Client: The target is a YcgL domain-containing protein, with this sequence: MLVHIFRGPGRVFGFTADAAAANLPAKFSPWVPFKSVELNRDEPTPGVDPAACLDDIEKHGFHITDAHVRITDTVV

My starting binder is an antibody Fv: VH: QVQLVQSGAEVKKPGSSVKVSCKASGYNFSDRTMNWVRQAPGQGLEYLGIIYPELGFTNYNEKFKGRVTITADKSTSTAYMELSSLRSEDTAVYYCARYGSSKSEGGYGLAVWGQGTMVTVSS VL: DVVMTQSPLSLPVTLGQPASISCRSSQSLLYSDGKNRLYWFQQRPGQSPRRLIYQGSNRVSGVPDRFSGSGSGTDFTLKISRVEAEDVGVYYCMQSSGNLYTFGQGTKLEIK

This is the structural model for those sequences.
């Protein structure tokens, strides 16, 4: 699934299938475009839990994390 | 056609480092994870770690944490694996492998493997 | 980490006879989508690994139908209905349900 990632305030990230982010919770606005990625449930993906992310998108329309991400380091 | 072409064999001394390259072609390099696996002579497959080139994020097998560094150069569609503080037990064939993204690639999982790079660590 | 355990580690087989390889995971590989995150690979002598089975039981395109995968959750089996000379090699199971892939120890199939 193609997933669009948006940065909220602080370390909040929003994940949605909607490229316009129209369905992301307003309480974390403004949502700033970050990246778009192809997620697969059985492909381990650094920086993302694909199964949890895709489950939330299917159930709720979006997935929200509060994660610290370092480009030069291993994601926890 | 998807291909992964690795750098040539290397002979290294203990305590040095090695950097193996994996050049990808036939797909959008940044869209799939790249994985590194090794195999010591006569031994099984051992997973080293993973990079997602689009985001640059990595995860490593804890056994190698602190010694392995995986990077990607999107402009050359090339992934790299560097192993430092080499020991004789690091003698192995090192493979890169890419995740298969659809049924058109014959199914999911590690679909495409490089030819392997023999790294020999000897005193 | 998810631990994958194969048995047997060495499997001598007579040509034309069946072979069976077991793989057990330390945790369930079955996801809510009803699919098992379990894969089988073949490595012929001197070659890179080759996928045989994905998601527990699905044969990869181009793999002969004498290869089959079965099982669910923590227990999986690869079967070869009639072993041929070209089947010599090492067989690995692998999981993708954790943060990283992990492999079983391998099963060396030999013609006796």
């Amino acid at each position: 699934m193609l997933v669009h990632i948006f940065r909220g305030p602080g370390r909040v990230f929003g994940f949605t299938a909607d490229a316009a982010a129209a369905n992301l919770p307003a309480k974390f606005s403004p949502w700033v475009p970050f990246k778009s990625v192809e997620l697969n449930r059985d492909e381990p993906t650094p920086g993302v839990d694909p199964a949890a992310c895709l489950d939330d998108i299917e159930k709720h329309g979006f997935h929200i994390t509060d994660a610290h991400v370092r480009i030069t380091d291993t994601v926890v | 056609q998807v291909q992964l072409v690795q750098s040539g064999a290397e002979v290294k001394k203990p305590g040095s480092s090695v950097k193996v390259s994996c050049k990808a072609s036939g797909y959008n390099f940044s869209d799939r994870t790249m994985n590194w696996v090794r195999q010591a002579p006569g031994q099984g497959l051992e997973y080293l770690g993973i990079i997602y080139p689009e985001l640059g994020f990595t995860n490593y097998n804890e056994k190698f944490k602190g010694r392995v560094t995986i990077t990607a150069d999107k402009s050359t569609s090339t992934a790299y694996m560097e192993l430092s503080s080499l020991r004789s037990e690091d003698t192995a064939v090192y493979y890169c492998a890419r995740y298969g993204s659809s049924k058109s690639e014959g199914g999911y999982g590690l679909a495409v493997w490089g030819q392997g790079t023999m790294v020999t660590v000897s005193s | 980490d998810v631990v994958m355990t194969q048995s047997p580690l060495s499997l001598p087989v007579t040509l034309g006879q069946p072979a069976s390889i077991s793989c057990r995971s330390s945790q369930s590989l079955l996801y809510s989508d009803g699919k098992n995150r379990l894969y089988w690979f073949q490595q012929r002598p001197g070659q890179s690994p080759r996928r045989l089975i994905y998601q527990g039981s699905n044969r990869v395109s181009g793999v002969p139908d004498r290869f089959s995968g079965s099982g669910s959750g923590t227990d999986f089996t690869l079967k070869i209905s009639r072993v041929e000379a070209e089947d010599v090699g090492v067989y690995y199971c692998m999981q993708s349900s954790g943060n990283l892939y992990t492999f079983g120890q391998g099963t060396k199939l030999e013609i006796k």

Where do they meet?

Consultant: Mainly along the target's loop from N40 to V48 and the strand residues F34 to E38. Binder residues carry H: or L: for the heavy or light chain, target residues have no prefix, and numbering is sequential along each chain. H:R32 and H:T33 engage E43, both chains surround D42 and P44, and CDR-H2 lies across the strand and P46. Every structure and outcome here is computed, not measured.

Client: Call the best design at each point the incumbent. If it acquires H:F57Q, which way would binding move?

Consultant: Upward, the prediction says. In CDR-H2, the phenylalanine rests against P46, G47 and I71. Glutamine keeps the first two contacts, and H:E54 gains a backbone hydrogen bond to K35. A flexible, polar side chain may let this loop settle better. This mutant becomes the incumbent.

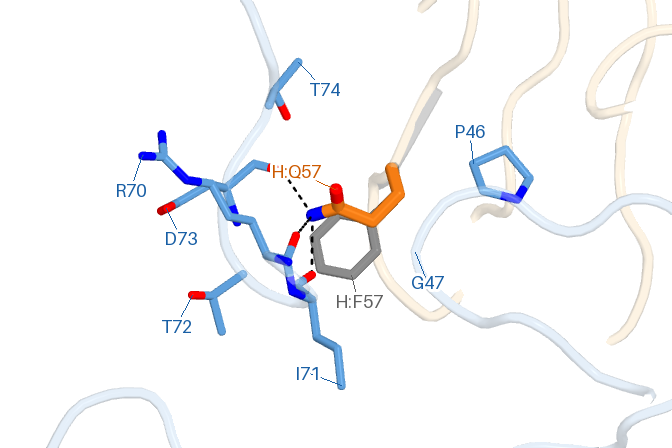
H:F57Q near P46, G47, R70 and I71, with the old side chain gray, the new one orange and target residues blue. Each close-up shows one of several predicted models, with close polar atoms joined by dashes; some don't hold up in repeat predictions, and the text doesn't count them.

Client: Is the H:R32N mutant a weaker or stronger partner?

Consultant: Far weaker, as modelled. This CDR-H1 arginine only grazes E38, N40 and E43 in the incumbent, and the mutant has no reliable bound structure, so the contacts explain little. Positive charge beside two glutamates may be what matters.

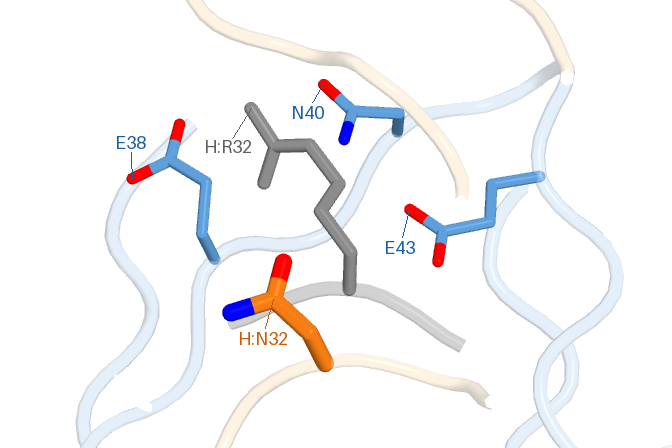
H:R32N beside target residues E38, N40 and E43.

Client: I'm tempted to drop H:L55D with H:N59L from the panel. Would I miss a better binder?

Consultant: No, drop it; predicted binding declines sharply. In CDR-H2, H:L55 lies against K35 and V37, and H:N59 against P46. The mutant cannot be placed on the target with confidence. Burying a carboxylate beside valine could be costly, but either replacement may be responsible.

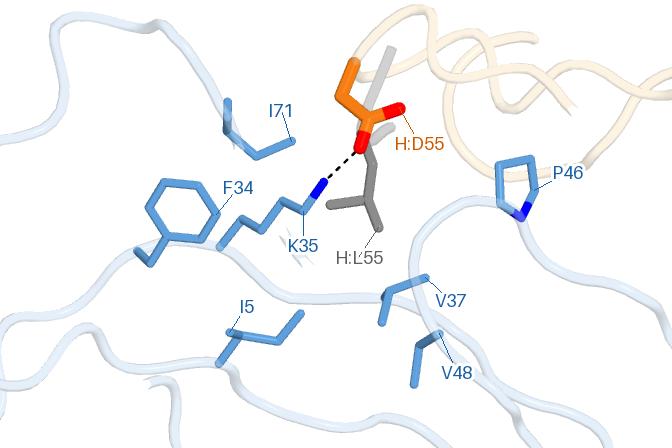
H:L55D among target residues including I5, F34, K35 and V37.

Client: Suppose the incumbent acquires H:Y52S, H:Y99F and L:N99S. Where would binding go?

Consultant: Up, by the prediction. Serine at H:52 gives up tyrosine's packing on V37 and T45 and its hydrogen bond to the E38 backbone. In CDR-H3, H:F99 loses the hydroxyl's bond to D42 but lies against N40, D42 and E43. L:99 only brushes P44 either way. Meanwhile, H:R32 gains a salt bridge with E43, and H:Y108 and L:Y39 pack against D42. A better overall fit may outweigh the lost bonds, though no single replacement can take the credit. All three carry forward.

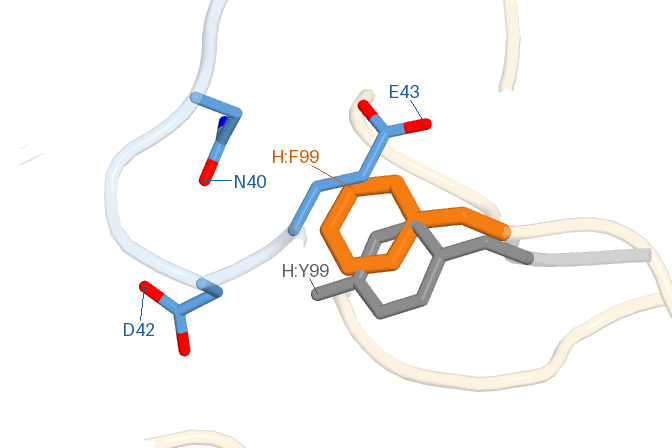
H:Y99F with target residues N40, D42 and E43.

Client: Does combining H:N59R, H:Y108W and L:G98K make a weaker or stronger partner?

Consultant: Weaker, it appears from the model. Arginine loosens the H:59 contact with P46, and lysine at L:98 only skims P44 and D49. Tryptophan keeps tyrosine's contacts with N40 and D42 and adds a hydrogen bond to D42, but L:Y39 and L:Q55 lose their packing there. The larger ring may crowd its neighbours, though its effect is not isolated.

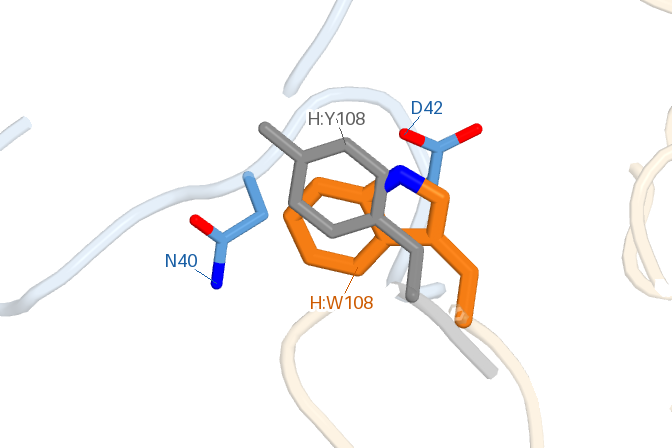
H:Y108W next to target residues N40 and D42.

Client: Would skipping H:G107L mean missing a better binder?

Consultant: No, it is expected to bind about the same. Neither glycine nor leucine at this CDR-H3 position makes lasting contact with the target, so the added hydrophobic surface seems to go unused. The incumbent stays.

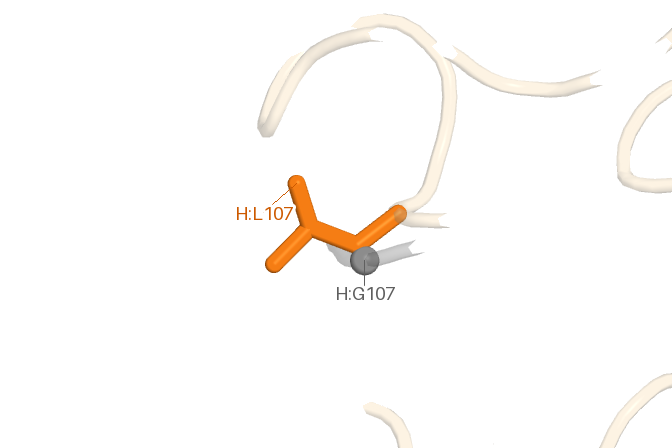
H:G107L, with no target residue close enough to be drawn.

Client: If the incumbent takes on L:Y31F, which direction would binding move?

Consultant: Probably nowhere; the prediction stays flat. Either ring at this CDR-L1 position rests on A51, suggesting that the hydroxyl is dispensable. A new hydrogen bond from L:S32 to D55 brings no evident benefit, and the replacement is not kept.

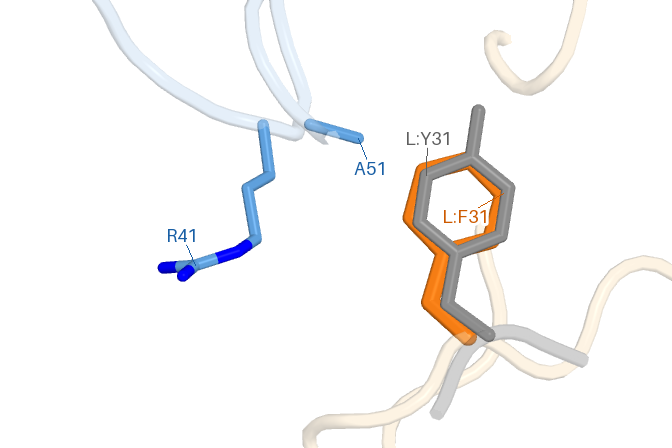
L:Y31F near target residues R41 and A51.

Client: Is L:Y39N a weaker or stronger partner for the target?

Consultant: Much weaker, by the computation. This CDR-L1 tyrosine packs against D42 and hydrogen-bonds to it, whereas asparagine loses steady contact, presumably being too short. The H:R32 salt bridge with E43 and the L:S96 packing on P44 also disappear, so the disturbance spans both chains.

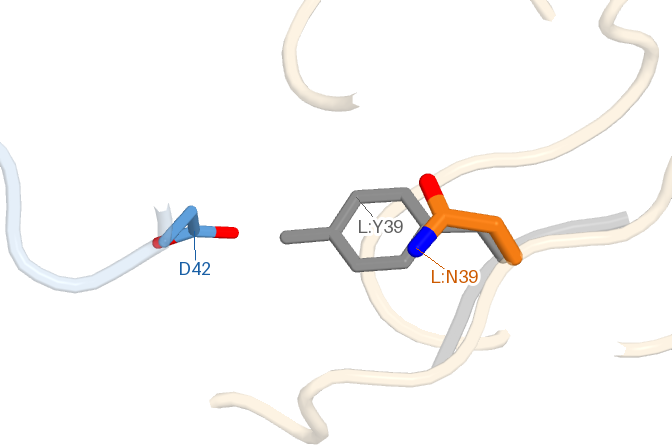
L:Y39N with target residue D42.

Client: I'm inclined to leave out H:I50F. Would I be passing up a better binder?

Consultant: No, leave it out; modelled binding falls steeply. The CDR-H2 isoleucine fits against P44 and P46, and with phenylalanine no dependable binding arrangement emerges. Both side chains are hydrophobic, so the likely problem is a rigid ring too bulky for that space.

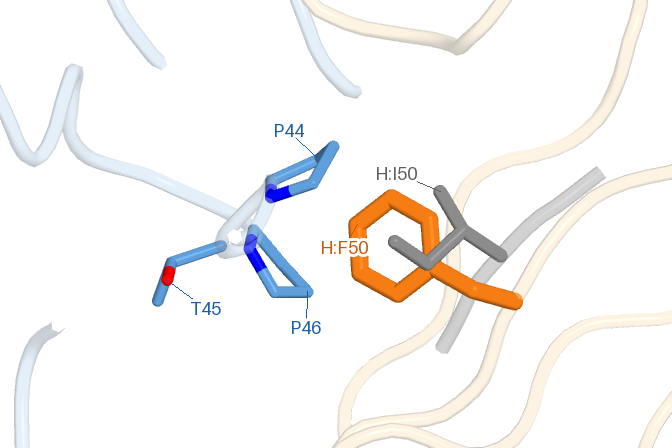
H:I50F beside target residues P44, T45 and P46.

Client: Imagine adding H:T33H and L:Y31M. Which way would binding shift?

Consultant: Downward is the expectation. In CDR-H1, H:T33 hydrogen-bonds to E43 through both backbone and side chain. Histidine still packs on E43 and T45 but trades those bonds for one to T45, and the neighbouring H:R32 salt bridge goes. Methionine at L:31 hardly reaches A51, where tyrosine packs. I suspect the looser hold on E43, but both replacements may contribute.

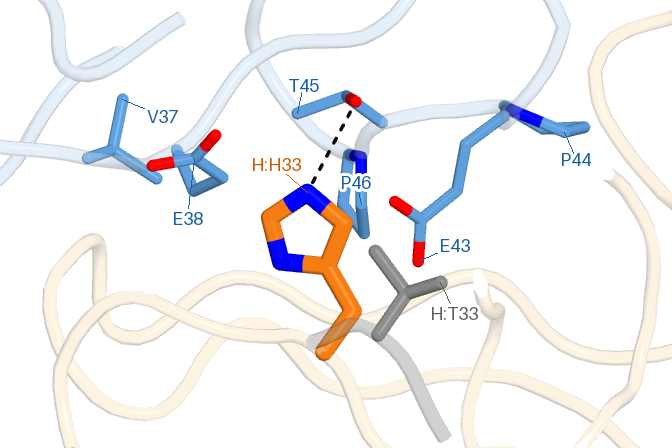
H:T33H among target residues including E38, E43, P44 and T45.

Client: Is the mutant with H:D31I, L:S96G and L:S99T weaker or stronger?

Consultant: Apparently neither, as predicted. Aspartate at H:31 scarcely meets E38, while isoleucine packs on V37 and E38 and forms a backbone-to-backbone hydrogen bond with E38. In CDR-L3, glycine loses serine's bond to the D42 backbone and its packing on P44, although L:Y101 picks up a bond to that backbone. L:99 still just brushes P44. Gains and losses may cancel, and the incumbent stands.

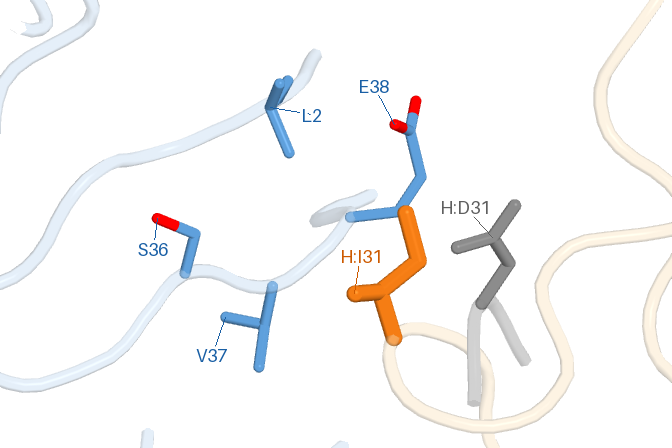
H:D31I near target residues L2, S36, V37 and E38.

Client: If I cut L:R37K with L:S96G from the panel, do I lose a better binder?

Consultant: No, computed binding is about the same. Lysine in CDR-L1 preserves arginine's packing and salt bridge with D42, so either positive side chain seems to serve. Glycine again gives up the bond to the D42 backbone, with little apparent cost. Neither is adopted.

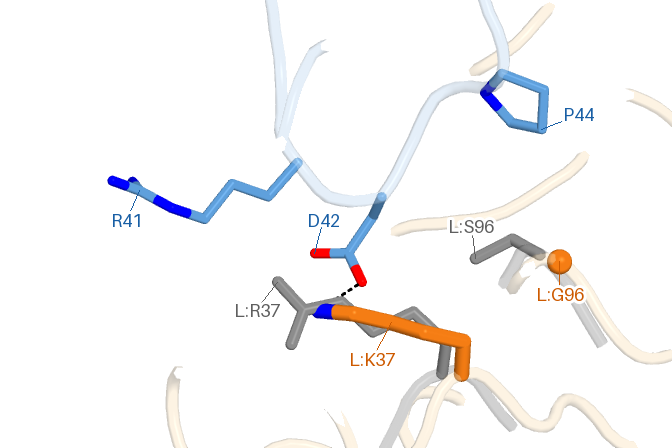
L:R37K and L:S96G with target residues R41, D42 and P44.

Client: Were the incumbent to gain H:R32N and L:R37Y, where would binding head?

Consultant: Far downward, the model suggests. Asparagine at H:32 loses the salt bridge to E43 and only grazes E38. Tyrosine at L:37 lies against R41 and D42 but cannot replace the salt bridge to D42. Since H:R32N alone also fares very badly, the tyrosine's share is unclear.

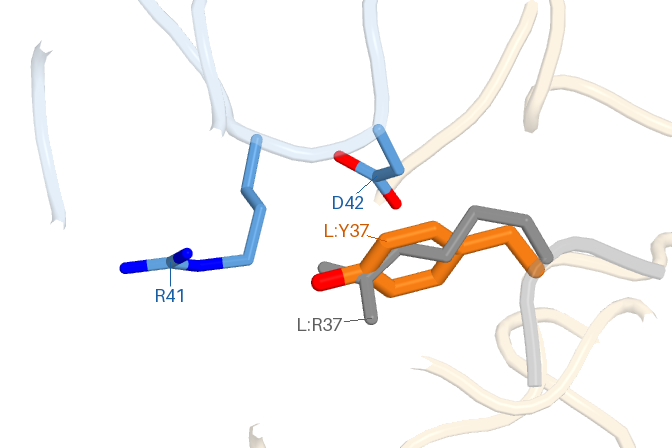
L:R37Y beside target residues R41 and D42.

Client: Do H:Y108M, L:S96L and L:G98P together give a weaker or stronger partner?

Consultant: A weaker one is predicted. Methionine loses tyrosine's packing on N40 and D42. Leucine keeps the P44 contact but not the bond to the D42 backbone, and proline, like glycine, only skims P44. L:Y39 also loses its hydrogen bond to D42, so the combination seems to unsettle the cluster around that aspartate.

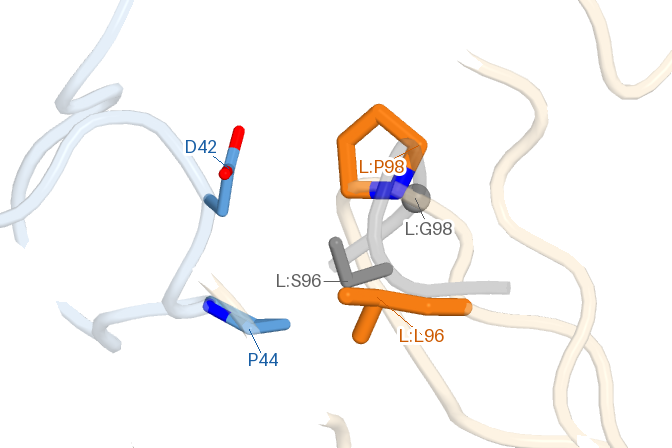
L:S96L and L:G98P near target residues D42 and P44.

Client: I'm tempted to set aside H:E54N with L:Q55Y. Would that cost me a better binder?

Consultant: No, set it aside; expected binding declines. Asparagine keeps the H:54 backbone bond to K35 and swaps packing on V37 for a bond to the S36 backbone. In CDR-L2, tyrosine packs on D42 and bonds to it just as glutamine does, but D42 loses its L:R37 salt bridge and its H:Y108 contact. The ring may displace those partners, though the two replacements cannot be separated.

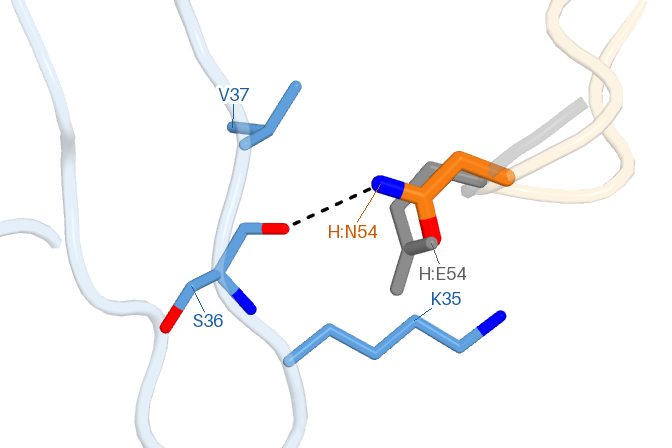
H:E54N alongside target residues K35, S36 and V37.

Client: And if the incumbent acquires H:D31I and H:S52L, which direction would binding move?

Consultant: Upward, according to the prediction. Isoleucine again turns a faint E38 contact into packing on V37 and E38, plus a backbone-to-backbone bond. Leucine lies against V37 and P46, where serine only brushes T45 and P46. H:Q57 gains contact with R70, while H:T33 loses its backbone bond to E43. Covering V37 with two hydrophobic side chains plausibly helps, but neither replacement appears alone. Both carry forward.

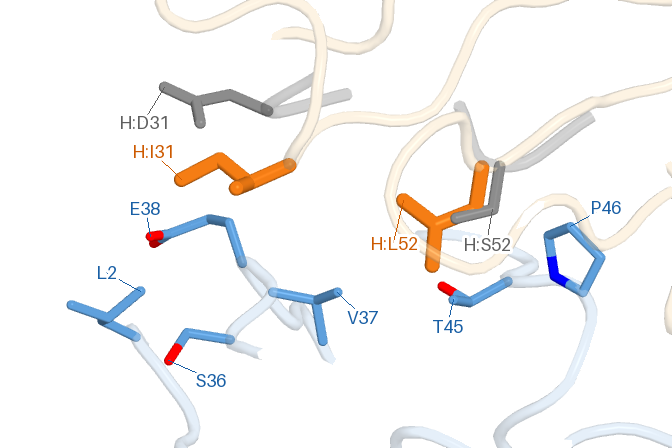
H:D31I and H:S52L with target residues including V37, E38, T45 and P46.

Client: Which design comes out best overall?

Consultant: That mutant, which is predicted to bind far better than the start. It carries H:D31I, H:Y52L, H:F57Q, H:Y99F and L:N99S, and its sequence is: VH: QVQLVQSGAEVKKPGSSVKVSCKASGYNFSIRTMNWVRQAPGQGLEYLGIILPELGQTNYNEKFKGRVTITADKSTSTAYMELSSLRSEDTAVYYCARFGSSKSEGGYGLAVWGQGTMVTVSS VL: DVVMTQSPLSLPVTLGQPASISCRSSQSLLYSDGKNRLYWFQQRPGQSPRRLIYQGSNRVSGVPDRFSGSGSGTDFTLKISRVEAEDVGVYYCMQSSGSLYTFGQGTKLEIK

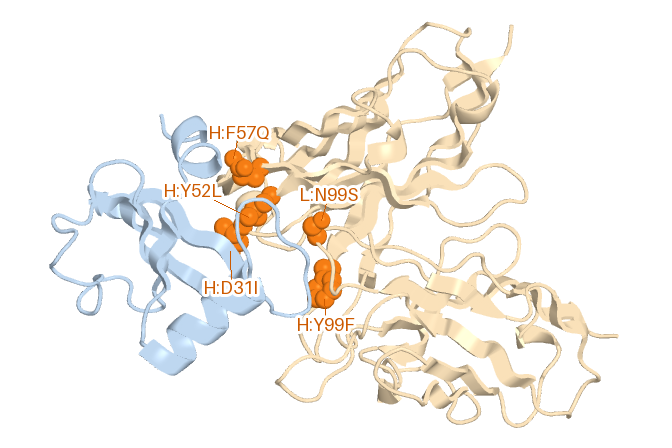
The whole final complex, with the target pale blue, the binder pale orange and side chains that differ from the start as orange spheres.

Client: So what does this target want from a binder?

Consultant: The predictions favor positive charge and hydrogen-bond donors around its acidic pair, D42 and E43. For E43, that means arginine at H:32 and threonine at H:33. For D42, it means tyrosine at L:39 and arginine or lysine at L:37, supported by L:Q55 and the ring of H:F99.

Around V37 and P46, they favor medium-sized aliphatic side chains: isoleucine at H:31 and H:50, and leucine at H:52 and H:55, with polar glutamine at H:57 reaching toward R70. Several of these preferences rest on combined replacements and are therefore less certain. L:31 tolerates phenylalanine, H:107 leucine and, apparently, L:96 glycine, all without predicted gain.

They argue most clearly against removing the charge at H:32, shortening L:Y39 or putting a bulky ring at H:50, and more tentatively against an acid at H:55. They also caution against adding a contact to D42 at the expense of the partners it already has.